Review of a minibinder against adenosylmethionine decarboxylase

The starting design was a 69-residue minibinder that laid two helices across the strands and adjoining loops of its target, adenosylmethionine decarboxylase from Chloroflexota.

Target sequence: MARREVASKNCFQIVTKRKGVGPMHLIIDGYVRDPKKIQDKEFIYRFLDTYPSQIKMTKVSSPQVSQHVRASQSNHPGISGFVLLAESHISIHIFPERSYVNIDIFSCGDFDPEEAMKTIEREFGLIGARSYAINRPHADVE

Starting design: NVDGALSPEERREFRRAKIRHLREMIRVISDLLESPDDELPEPVRRVMLSQMAFLAAMLAAAEAADAED

The two are predicted to dock like this:
Amino acid sequence: MARREVASKNCFQIVTKRKGVGPMHLIIDGYVRDPKKIQDKEFIYRFLDTYPSQIKMTKVSSPQVSQHVRASQSNHPGISGFVLLAESHISIHIFPERSYVNIDIFSCGDFDPEEAMKTIEREFGLIGARSYAINRPHADVE
Amino acid sequence: NVDGALSPEERREFRRAKIRHLREMIRVISDLLESPDDELPEPVRRVMLSQMAFLAAMLAAAEAADAED
Repeated sequence: MARREVASKNCFQIVTKRKGVGPMHLIIDGYVRDPKKIQDKEFIYRFLDTYPSQIKMTKVSSPQVSQHVRASQSNHPGISGFVLLAESHISIHIFPERSYVNIDIFSCGDFDPEEAMKTIEREFGLIGARSYAINRPHADVE
Repeated sequence: NVDGALSPEERREFRRAKIRHLREMIRVISDLLESPDDELPEPVRRVMLSQMAFLAAMLAAAEAADAED
């Protein structure tokens, strides 16, 4: 049953919600249709470098992307990257031999997690993705 | 989820990569907030402090999970 029609469906769920307020944490775990795309460190860098402007956010530093031979111990090393923004961060962790990607977007500023998830699904060609949007009001941190 | 997608070794590498990223992001924000040469506008400074608090909470949770593995 694994990796069949059920695994190809993308699911989005809002776990904790407060209307129009507070930081939002979007967590995406999924698989990609074309694993060659996520083997491309340059693609990952370009996504982290250009996506923040699409959600009207400003980078405080250049993206950092690195490959991890030990993570995969394969012909296709794992890739991890992040970009730090003034009010948010985006991180990506990839295991190419598993066709697996994890993406986190955490933001104290406004962004639409459903629209962000749809953009990421399209950009990465996600299948079987599970996504959670957690609205974290100020009290949940303190 | 990640448990079904990754081996135990890969799950540890994934968690430790997240910990490294959280620590680095906290370090970058700390350097910006403490730098006398980078006079951040007060609204930006407040948002960065808020983000650092969330990063610290995420880091503590990830470290706790790593210690139990």

The binder's opening loop rested on target Phe95 and Tyr100. Its first helix ran over target His93, Phe82 and Leu84, and its second over target Ala86 to His89, Phe106 and Cys108. All structures and binding effects described here were inferred by computation, and none was measured.

1. The first candidate put tyrosine in place of both Ile29, which lay against target Leu84, and Met58, which met target His89 and Phe106. In this variant, predicted recognition of the target was far poorer than at the start. No reliable bound structure emerged. One or both rings may have been hard to accommodate.

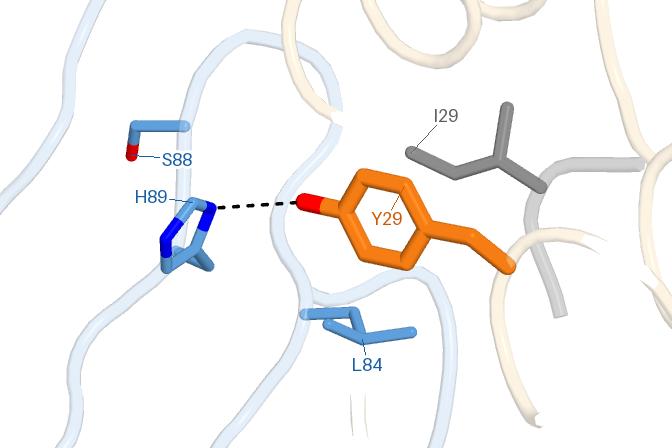
Tyrosine in place of Ile29, with the old side chain gray, the new one orange, and target Leu84, Ser88 and His89 blue. Only one of the repeated predictions is pictured each time, with dashes for its possible hydrogen bonds; the text follows the consensus of the predictions, so the two can differ.

2. Serine went in place of Glu13, a salt-bridge partner of target Arg70, and leucine in place of Phe54, which touched target Pro23, Phe106 and Cys108. Applied to the starting design, these edits yielded a binder predicted to be looser. Ser13 hydrogen-bonded to target His68, and Leu54 retained only target Phe106. The lost charge pair or the smaller hydrophobic surface could have been responsible.

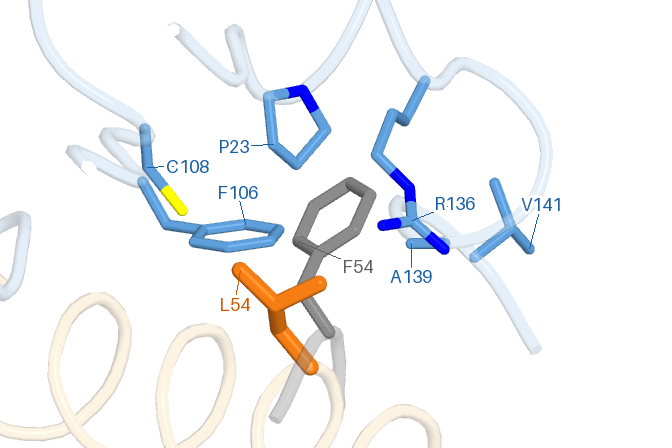
Leucine in place of Phe54, near target Pro23, Phe106 and Cys108.

3. This candidate had threonine in place of Leu6, leucine in place of Lys18, and glutamine in place of Glu24 and Phe54. Leu6 had covered target Phe95 and Tyr100, Lys18 had met target His93 and Asp104, and the other two had leaned on target Phe82 and the Phe106 patch, respectively. When these edits were introduced, modelled binding declined steeply. The binder could not be placed with confidence, perhaps because polar side chains now faced aromatic surfaces while a salt bridge was removed.

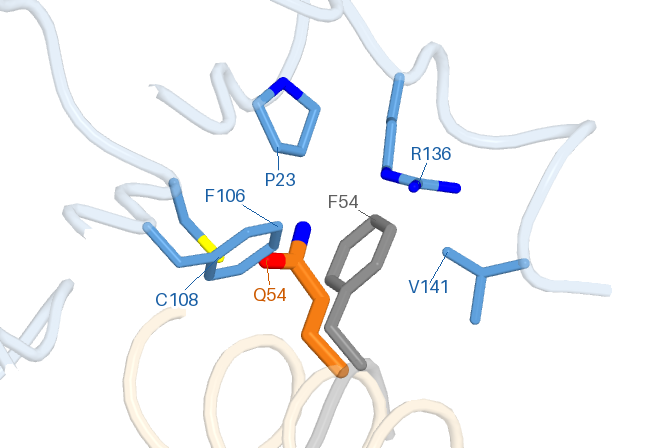
Glutamine in place of Phe54, overlaid on the earlier pose beside target Pro23, Phe106 and Cys108.

4. Arginine went in place of Glu10, which touched target Phe95 and paired with target Arg98, and isoleucine in place of Arg20, which grazed target His68. The edits made predicted binding no different and were not kept. Arg10 paired with target Glu97 and bonded to the backbone of target His76, while Ile20 found no lasting partner. Adjacent opposite charges on the target probably let one salt bridge replace another.

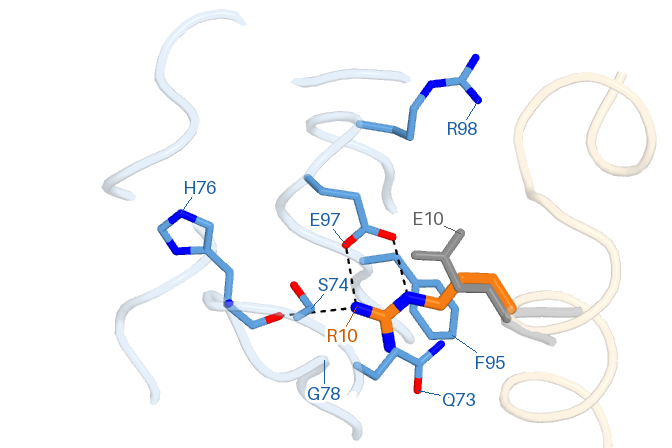
Arginine in place of Glu10, near target His76, Phe95, Glu97 and Arg98.

5. Tyrosine went in place of Met25, which sat among target Phe82, Leu84 and His89, and arginine in place of Gln51, which hydrogen-bonded to the target backbone between Leu85 and His89. In this variant, computed recognition was much poorer, and the pose became uncertain. Either larger side chain might have crowded the interface, and arginine could not offer glutamine's combination of hydrogen-bond donor and acceptor.

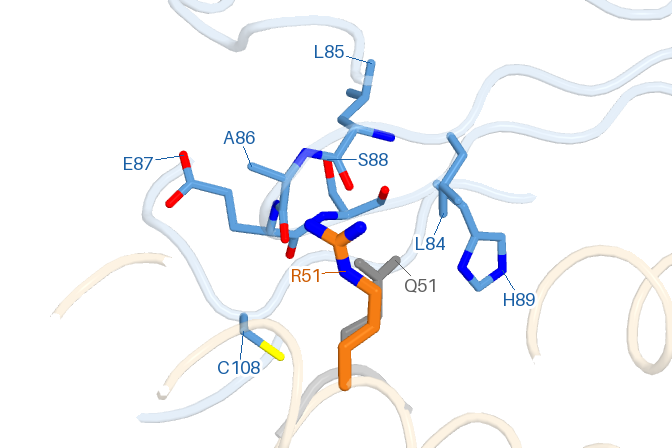
Arginine in place of Gln51, overlaid on the earlier pose beside target Leu84 through His89.

6. Tyrosine went in place of Lys18, which lay along target His93 and paired with target Asp104, and tryptophan in place of Ala53, which brushed target Val141. These edits yielded a much looser binder in the prediction, with no dependable placement. Loss of the flexible, charged lysine and the added bulk were both plausible causes.

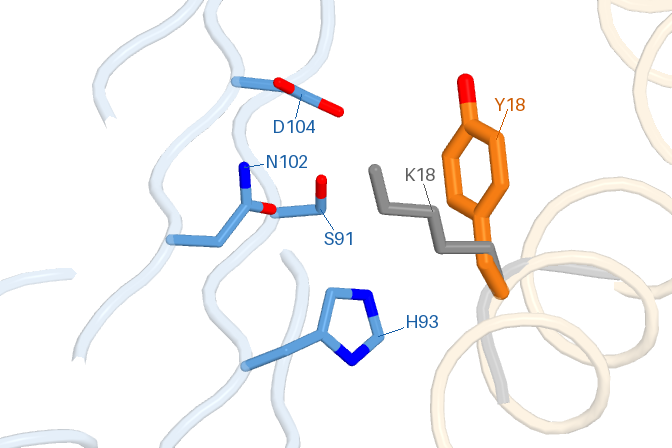
Tyrosine in place of Lys18, overlaid on the earlier pose beside target His93, Asn102 and Asp104.

7. Proline went in place of Ala17, in light contact with target Ser80 and His93, and glutamate in place of Gln51, the partner of the target backbone around Ser88. When these entered the running best, predicted binding declined. Glu51 bonded to the side chains of target Ser88, His89 and Arg136, but the backbone bonds vanished. The binder also shifted, and its Phe14 left target His93 and Asn102. Proline may have distorted the helix, and glutamate lacked the amide's donor group.

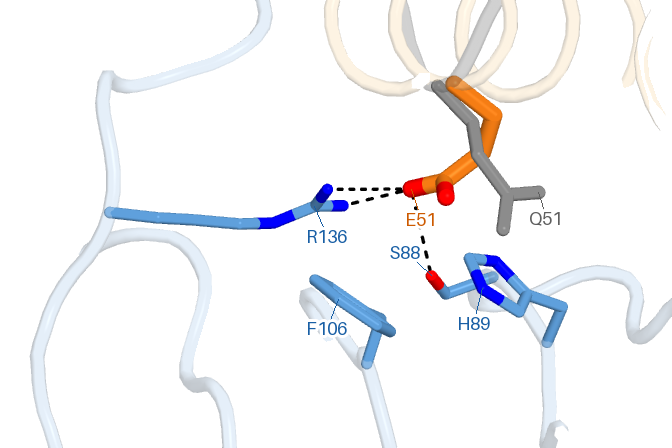
Glutamate in place of Gln51 near target Ser88, His89 and Arg136, with the old binder overlaid on the new pose.

8. Leucine went in place of both Glu10, the partner of target Arg98, and Met58, which rested on target His89 and Phe106. The pair made modelled binding far weaker and left no trustworthy pose. Leucine could form no salt bridge at position 10, and its branching may have fitted poorly where methionine had been.

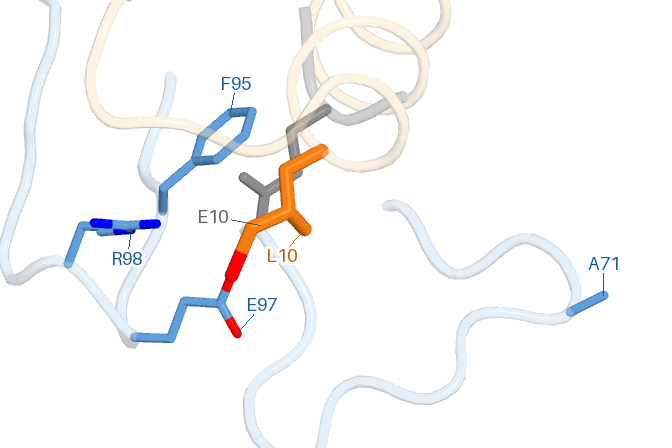
Leucine in place of Glu10, near target Phe95, Glu97 and Arg98.

9. This candidate had glutamine in place of Asn1, tryptophan in place of Leu6, aspartate in place of Glu13 and isoleucine in place of Ser50. Asn1 and Ser50 had only skimmed target Arg130 and Cys108, respectively, whereas Leu6 covered target Phe95 and Tyr100 and Glu13 paired with target Arg70. In this variant, predicted recognition was far better, and it replaced the start as the running best. Trp6 kept leucine's partners and added target Arg98, Ile50 reached target Phe106, Cys108 and Val141, and Asp13 exchanged the salt bridge for a hydrogen bond to target Ser72. Gln1 remained peripheral. Fuller coverage of both aromatic patches was a likely reason, although no edit was tested alone.

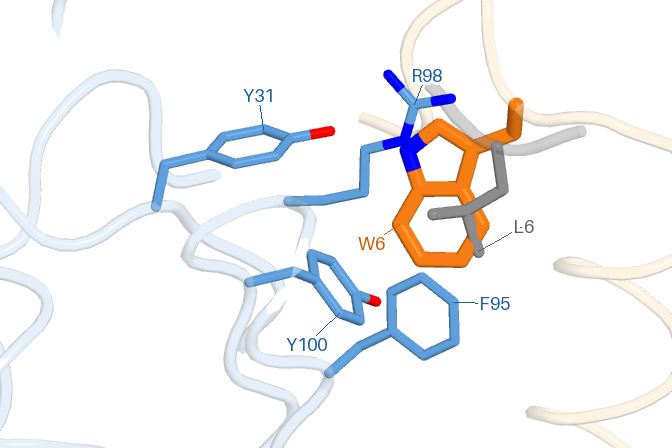
Tryptophan in place of Leu6 near target Phe95, Arg98 and Tyr100, with the old binder overlaid on the new pose.

10. Leucine went in place of Phe14, glycine in place of Leu32, isoleucine in place of Val47 and glutamate in place of Leu55. Phe14 had nestled among target His93, Phe95 and Tyr100, Leu32 had grazed target Val60, Val47 had met target Glu87 and Cys108, and Leu55 had covered target His89. Together the edits yielded a binder predicted to be far looser, whose position was unresolved. A lost ring, a helix loosened by glycine or a partly buried charge could each have contributed.

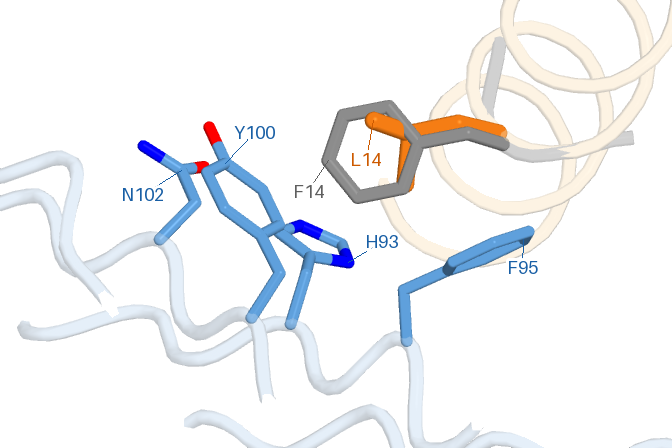
Leucine in place of Phe14, overlaid on the earlier pose beside target His93, Phe95 and Tyr100.

11. Tyrosine went in place of both Gln1, which brushed target Asp29 and its neighbours, and Ser7, at the fringe of target Arg98. When these edits were introduced, computed binding declined sharply. Neither tyrosine engaged the target appreciably, and distant contacts disappeared, including a hydrogen bond from binder His21 to target Ser91. The local contacts did not explain so large a loss.

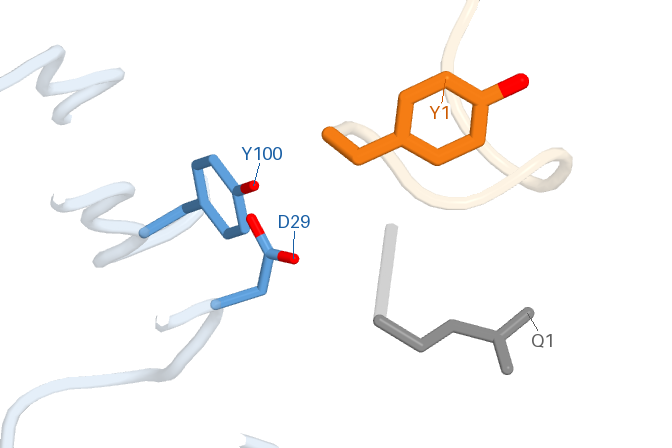
Tyrosine in place of Gln1 near target Asp29 and Tyr100, with the old binder overlaid on the new pose.

12. This candidate had leucine in place of Ser7, valine in place of Arg20, asparagine in place of Ile50 and methionine in place of Gln51. The first two had hardly met the target, while Ile50 covered target Phe106, Cys108 and Val141 and Gln51 bonded to target Ser88 and His89. The edits made predicted binding weaker. Leu7 and Val20 stayed marginal, Asn50 had no stable contact, and Met51 touched target Ser88 and His89 without hydrogen bonds. The losses at positions 50 and 51 seemed the likeliest cause.

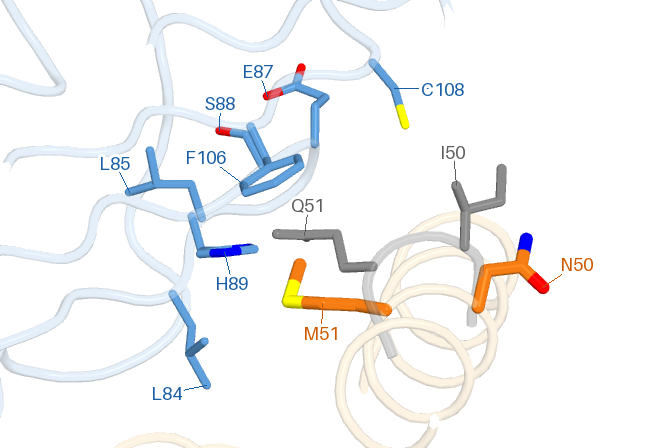
Methionine in place of Gln51 and asparagine in place of Ile50, near target Ser88, His89, Phe106 and Cys108.

13. Asparagine went in place of Met25, which lay against target Phe82 and His89, and isoleucine in place of Phe54, which met target His25, His89 and Phe106. In this variant, modelled recognition was far poorer, and no convincing complex formed. The shorter side chains probably left the target's rings poorly covered.

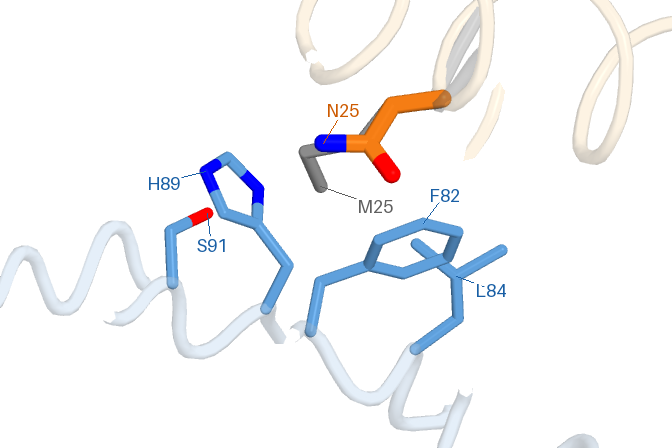
Asparagine in place of Met25, overlaid on the earlier pose beside target Phe82, Leu84 and His89.

14. Serine went in place of Val47, which touched target Glu87 and Cys108, and leucine in place of Met48, which touched target Val60 and Ala86. The pair yielded a binder predicted to be tighter and was carried forward. Ser47 hydrogen-bonded to the backbone of target Ala86, while Leu48 only skimmed target Leu85. A small hydroxyl may have suited this loop's exposed backbone, though its effect could not be separated from the leucine's.

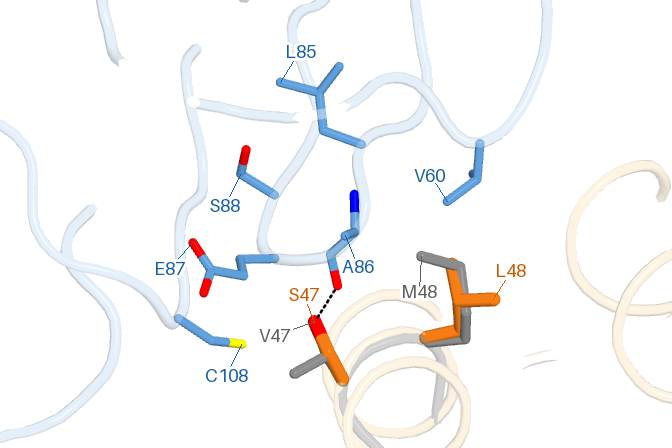
Serine in place of Val47 and leucine in place of Met48, near target Val60, Leu85, Ala86 and Glu87.

15. This candidate had leucine in place of Asp3, glycine in place of Ser7, serine in place of Lys18 and glutamine in place of Arg46. Asp3 had bonded to target Tyr31, Lys18 had crossed target His93 to bond with target Asn102, and the others had been peripheral. When these entered the running best, predicted binding declined greatly. Leu3 found target Tyr100, Ser18 scarcely reached target His93, and Gly7 and Gln46 offered little. Lost hydrogen bonds, including one from the backbone of binder Ala5 to target Arg98, were a plausible cause.

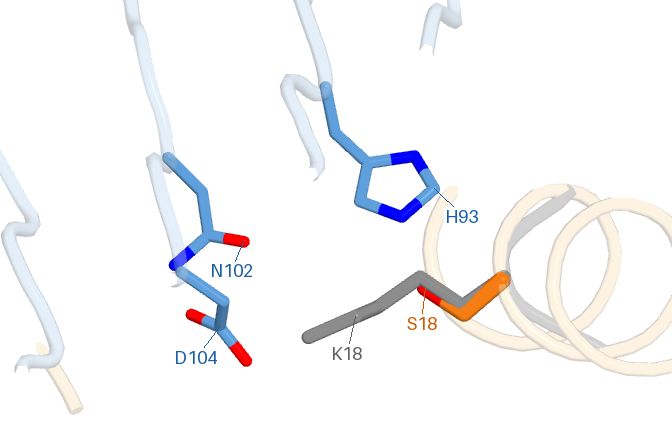
Serine in place of Lys18, near target His93, Asn102 and Asp104.

16. Valine went in place of His21, which touched target Gly81, Phe82 and His93 and bonded to target Ser91, and phenylalanine in place of Leu40, which had no regular partner. The edits made computed binding stronger, and both were kept. Val21 sat against target Phe82 and His93, and Phe40 grazed target Val60. Binder Met25 gained target Leu84 and binder Leu32 gained target Val60. Closer hydrophobic packing along the helix may have outweighed the hydrogen bonds lost to target Ser91 and Ser88.

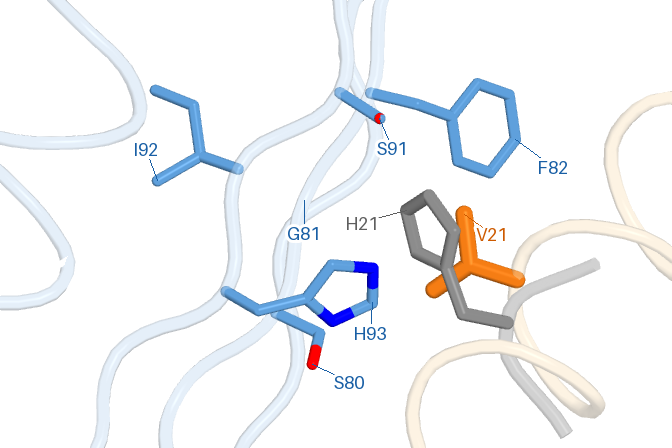
Valine in place of His21, near target Phe82, Ser91 and His93.

17. Leucine went in place of Val2, which rested on target Tyr100, and phenylalanine in place of Ile29, which rested on target Leu84. In this variant, predicted recognition was about the same, and the running best stood. Both new residues kept the old partners, suggesting that these sites accepted larger hydrophobic groups without rewarding them.

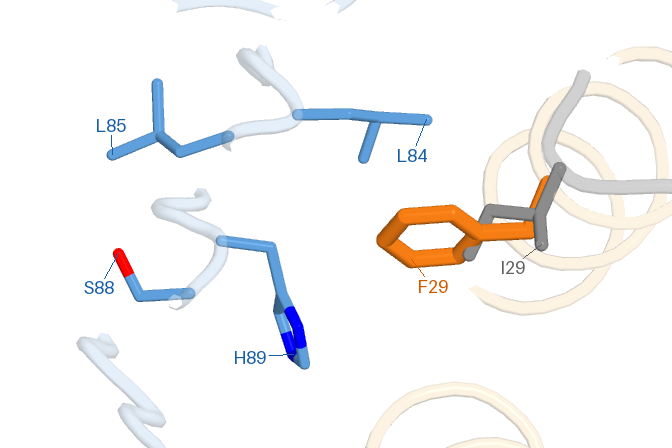
Phenylalanine in place of Ile29, near target Leu84, Leu85, Ser88 and His89.

18. This candidate had valine in place of Arg20, glycine in place of Ser47, tyrosine in place of Phe54 and methionine in place of Leu55. Arg20 had brushed target His68, Ser47 had bonded to target Ala86, Phe54 had met target His25, His89, Phe106 and Arg136, and Leu55 had covered target His89. The edits yielded a binder modelled as equivalent to the running best and were not adopted. Val20 stayed clear of the target, Gly47 lost the hydrogen bond, and Met55 kept its partner. Tyr54 stayed on target Phe106 and bonded to the backbone of target His138, so gains and losses may have cancelled.

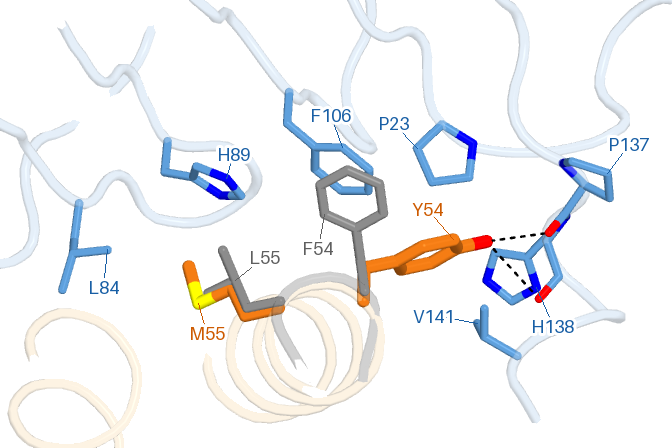
Tyrosine in place of Phe54 and methionine in place of Leu55, near target Pro23, His89, Phe106 and His138.

19. Alanine went in place of Glu9, which skimmed target Ala71 and Ser72, and phenylalanine again in place of Ile29, on target Leu84. When these were introduced, predicted binding held steady, and neither was kept. Ala9 touched target Ser72, and Phe29 met target Leu84 and His89. Since a ring again fitted here, the first candidate's loss more likely came from the hydroxyl of Tyr29 or from Tyr58.

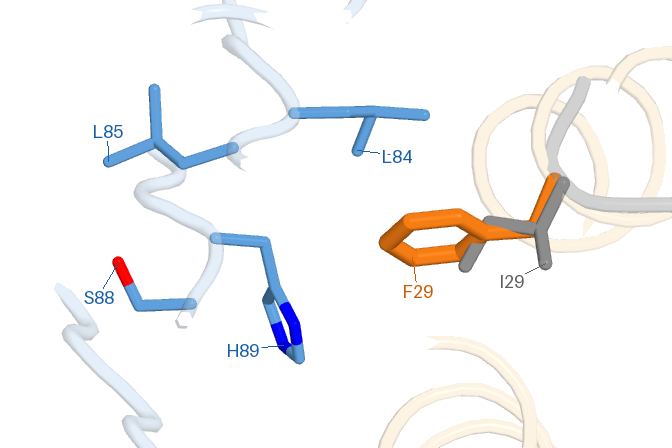
Phenylalanine in place of Ile29, beside target Leu84 and His89.

The best design overall was candidate 16, predicted to bind far better than the start and modelled with a confident interface. It carried Gln1, Trp6, Asp13 and Ile50 from candidate 9, Ser47 and Leu48 from candidate 14, and its own Val21 and Phe40.

Final design: QVDGAWSPEERRDFRRAKIRVLREMIRVISDLLESPDDEFPEPVRRSLLIQMAFLAAMLAAAEAADAED

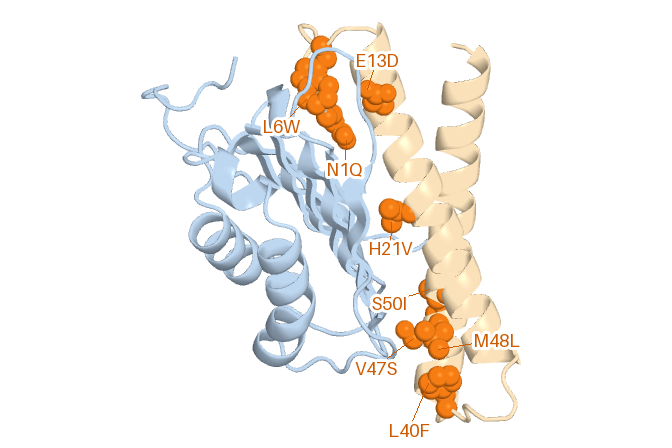
The final complex, with the target pale blue, the binder pale orange and the side chains that differ from the start as orange spheres.

The predictions favored hydrophobic coverage of three target patches, although edits always came in groups and each position's share remained an inference. Around target Phe95 and Tyr100, they favored aromatic residues at binder positions 6 and 14. Along target Phe82 and Leu84, they favored compact Val21, flexible Met25 and isoleucine or phenylalanine at position 29. Around target Phe106 and His89, they favored Ile50, phenylalanine or tyrosine at position 54, and leucine or methionine at position 55.

The favored polar residues on the binder were Gln51, whose amide met the target backbone around His89, Lys18 across target His93, and a charge of either sign at position 10, facing target Glu97 and Arg98. Serine at binder position 47 suited the target's Ala86 loop, though its hydrogen bond appeared dispensable. The predictions disfavored candidates that replaced binder Lys18, Met25, Gln51 or Met58, removed the ring at position 14 or 54, put polar groups at position 50 or 55, introduced proline or glycine into the first helix, or placed tyrosines at positions 1 and 7 together.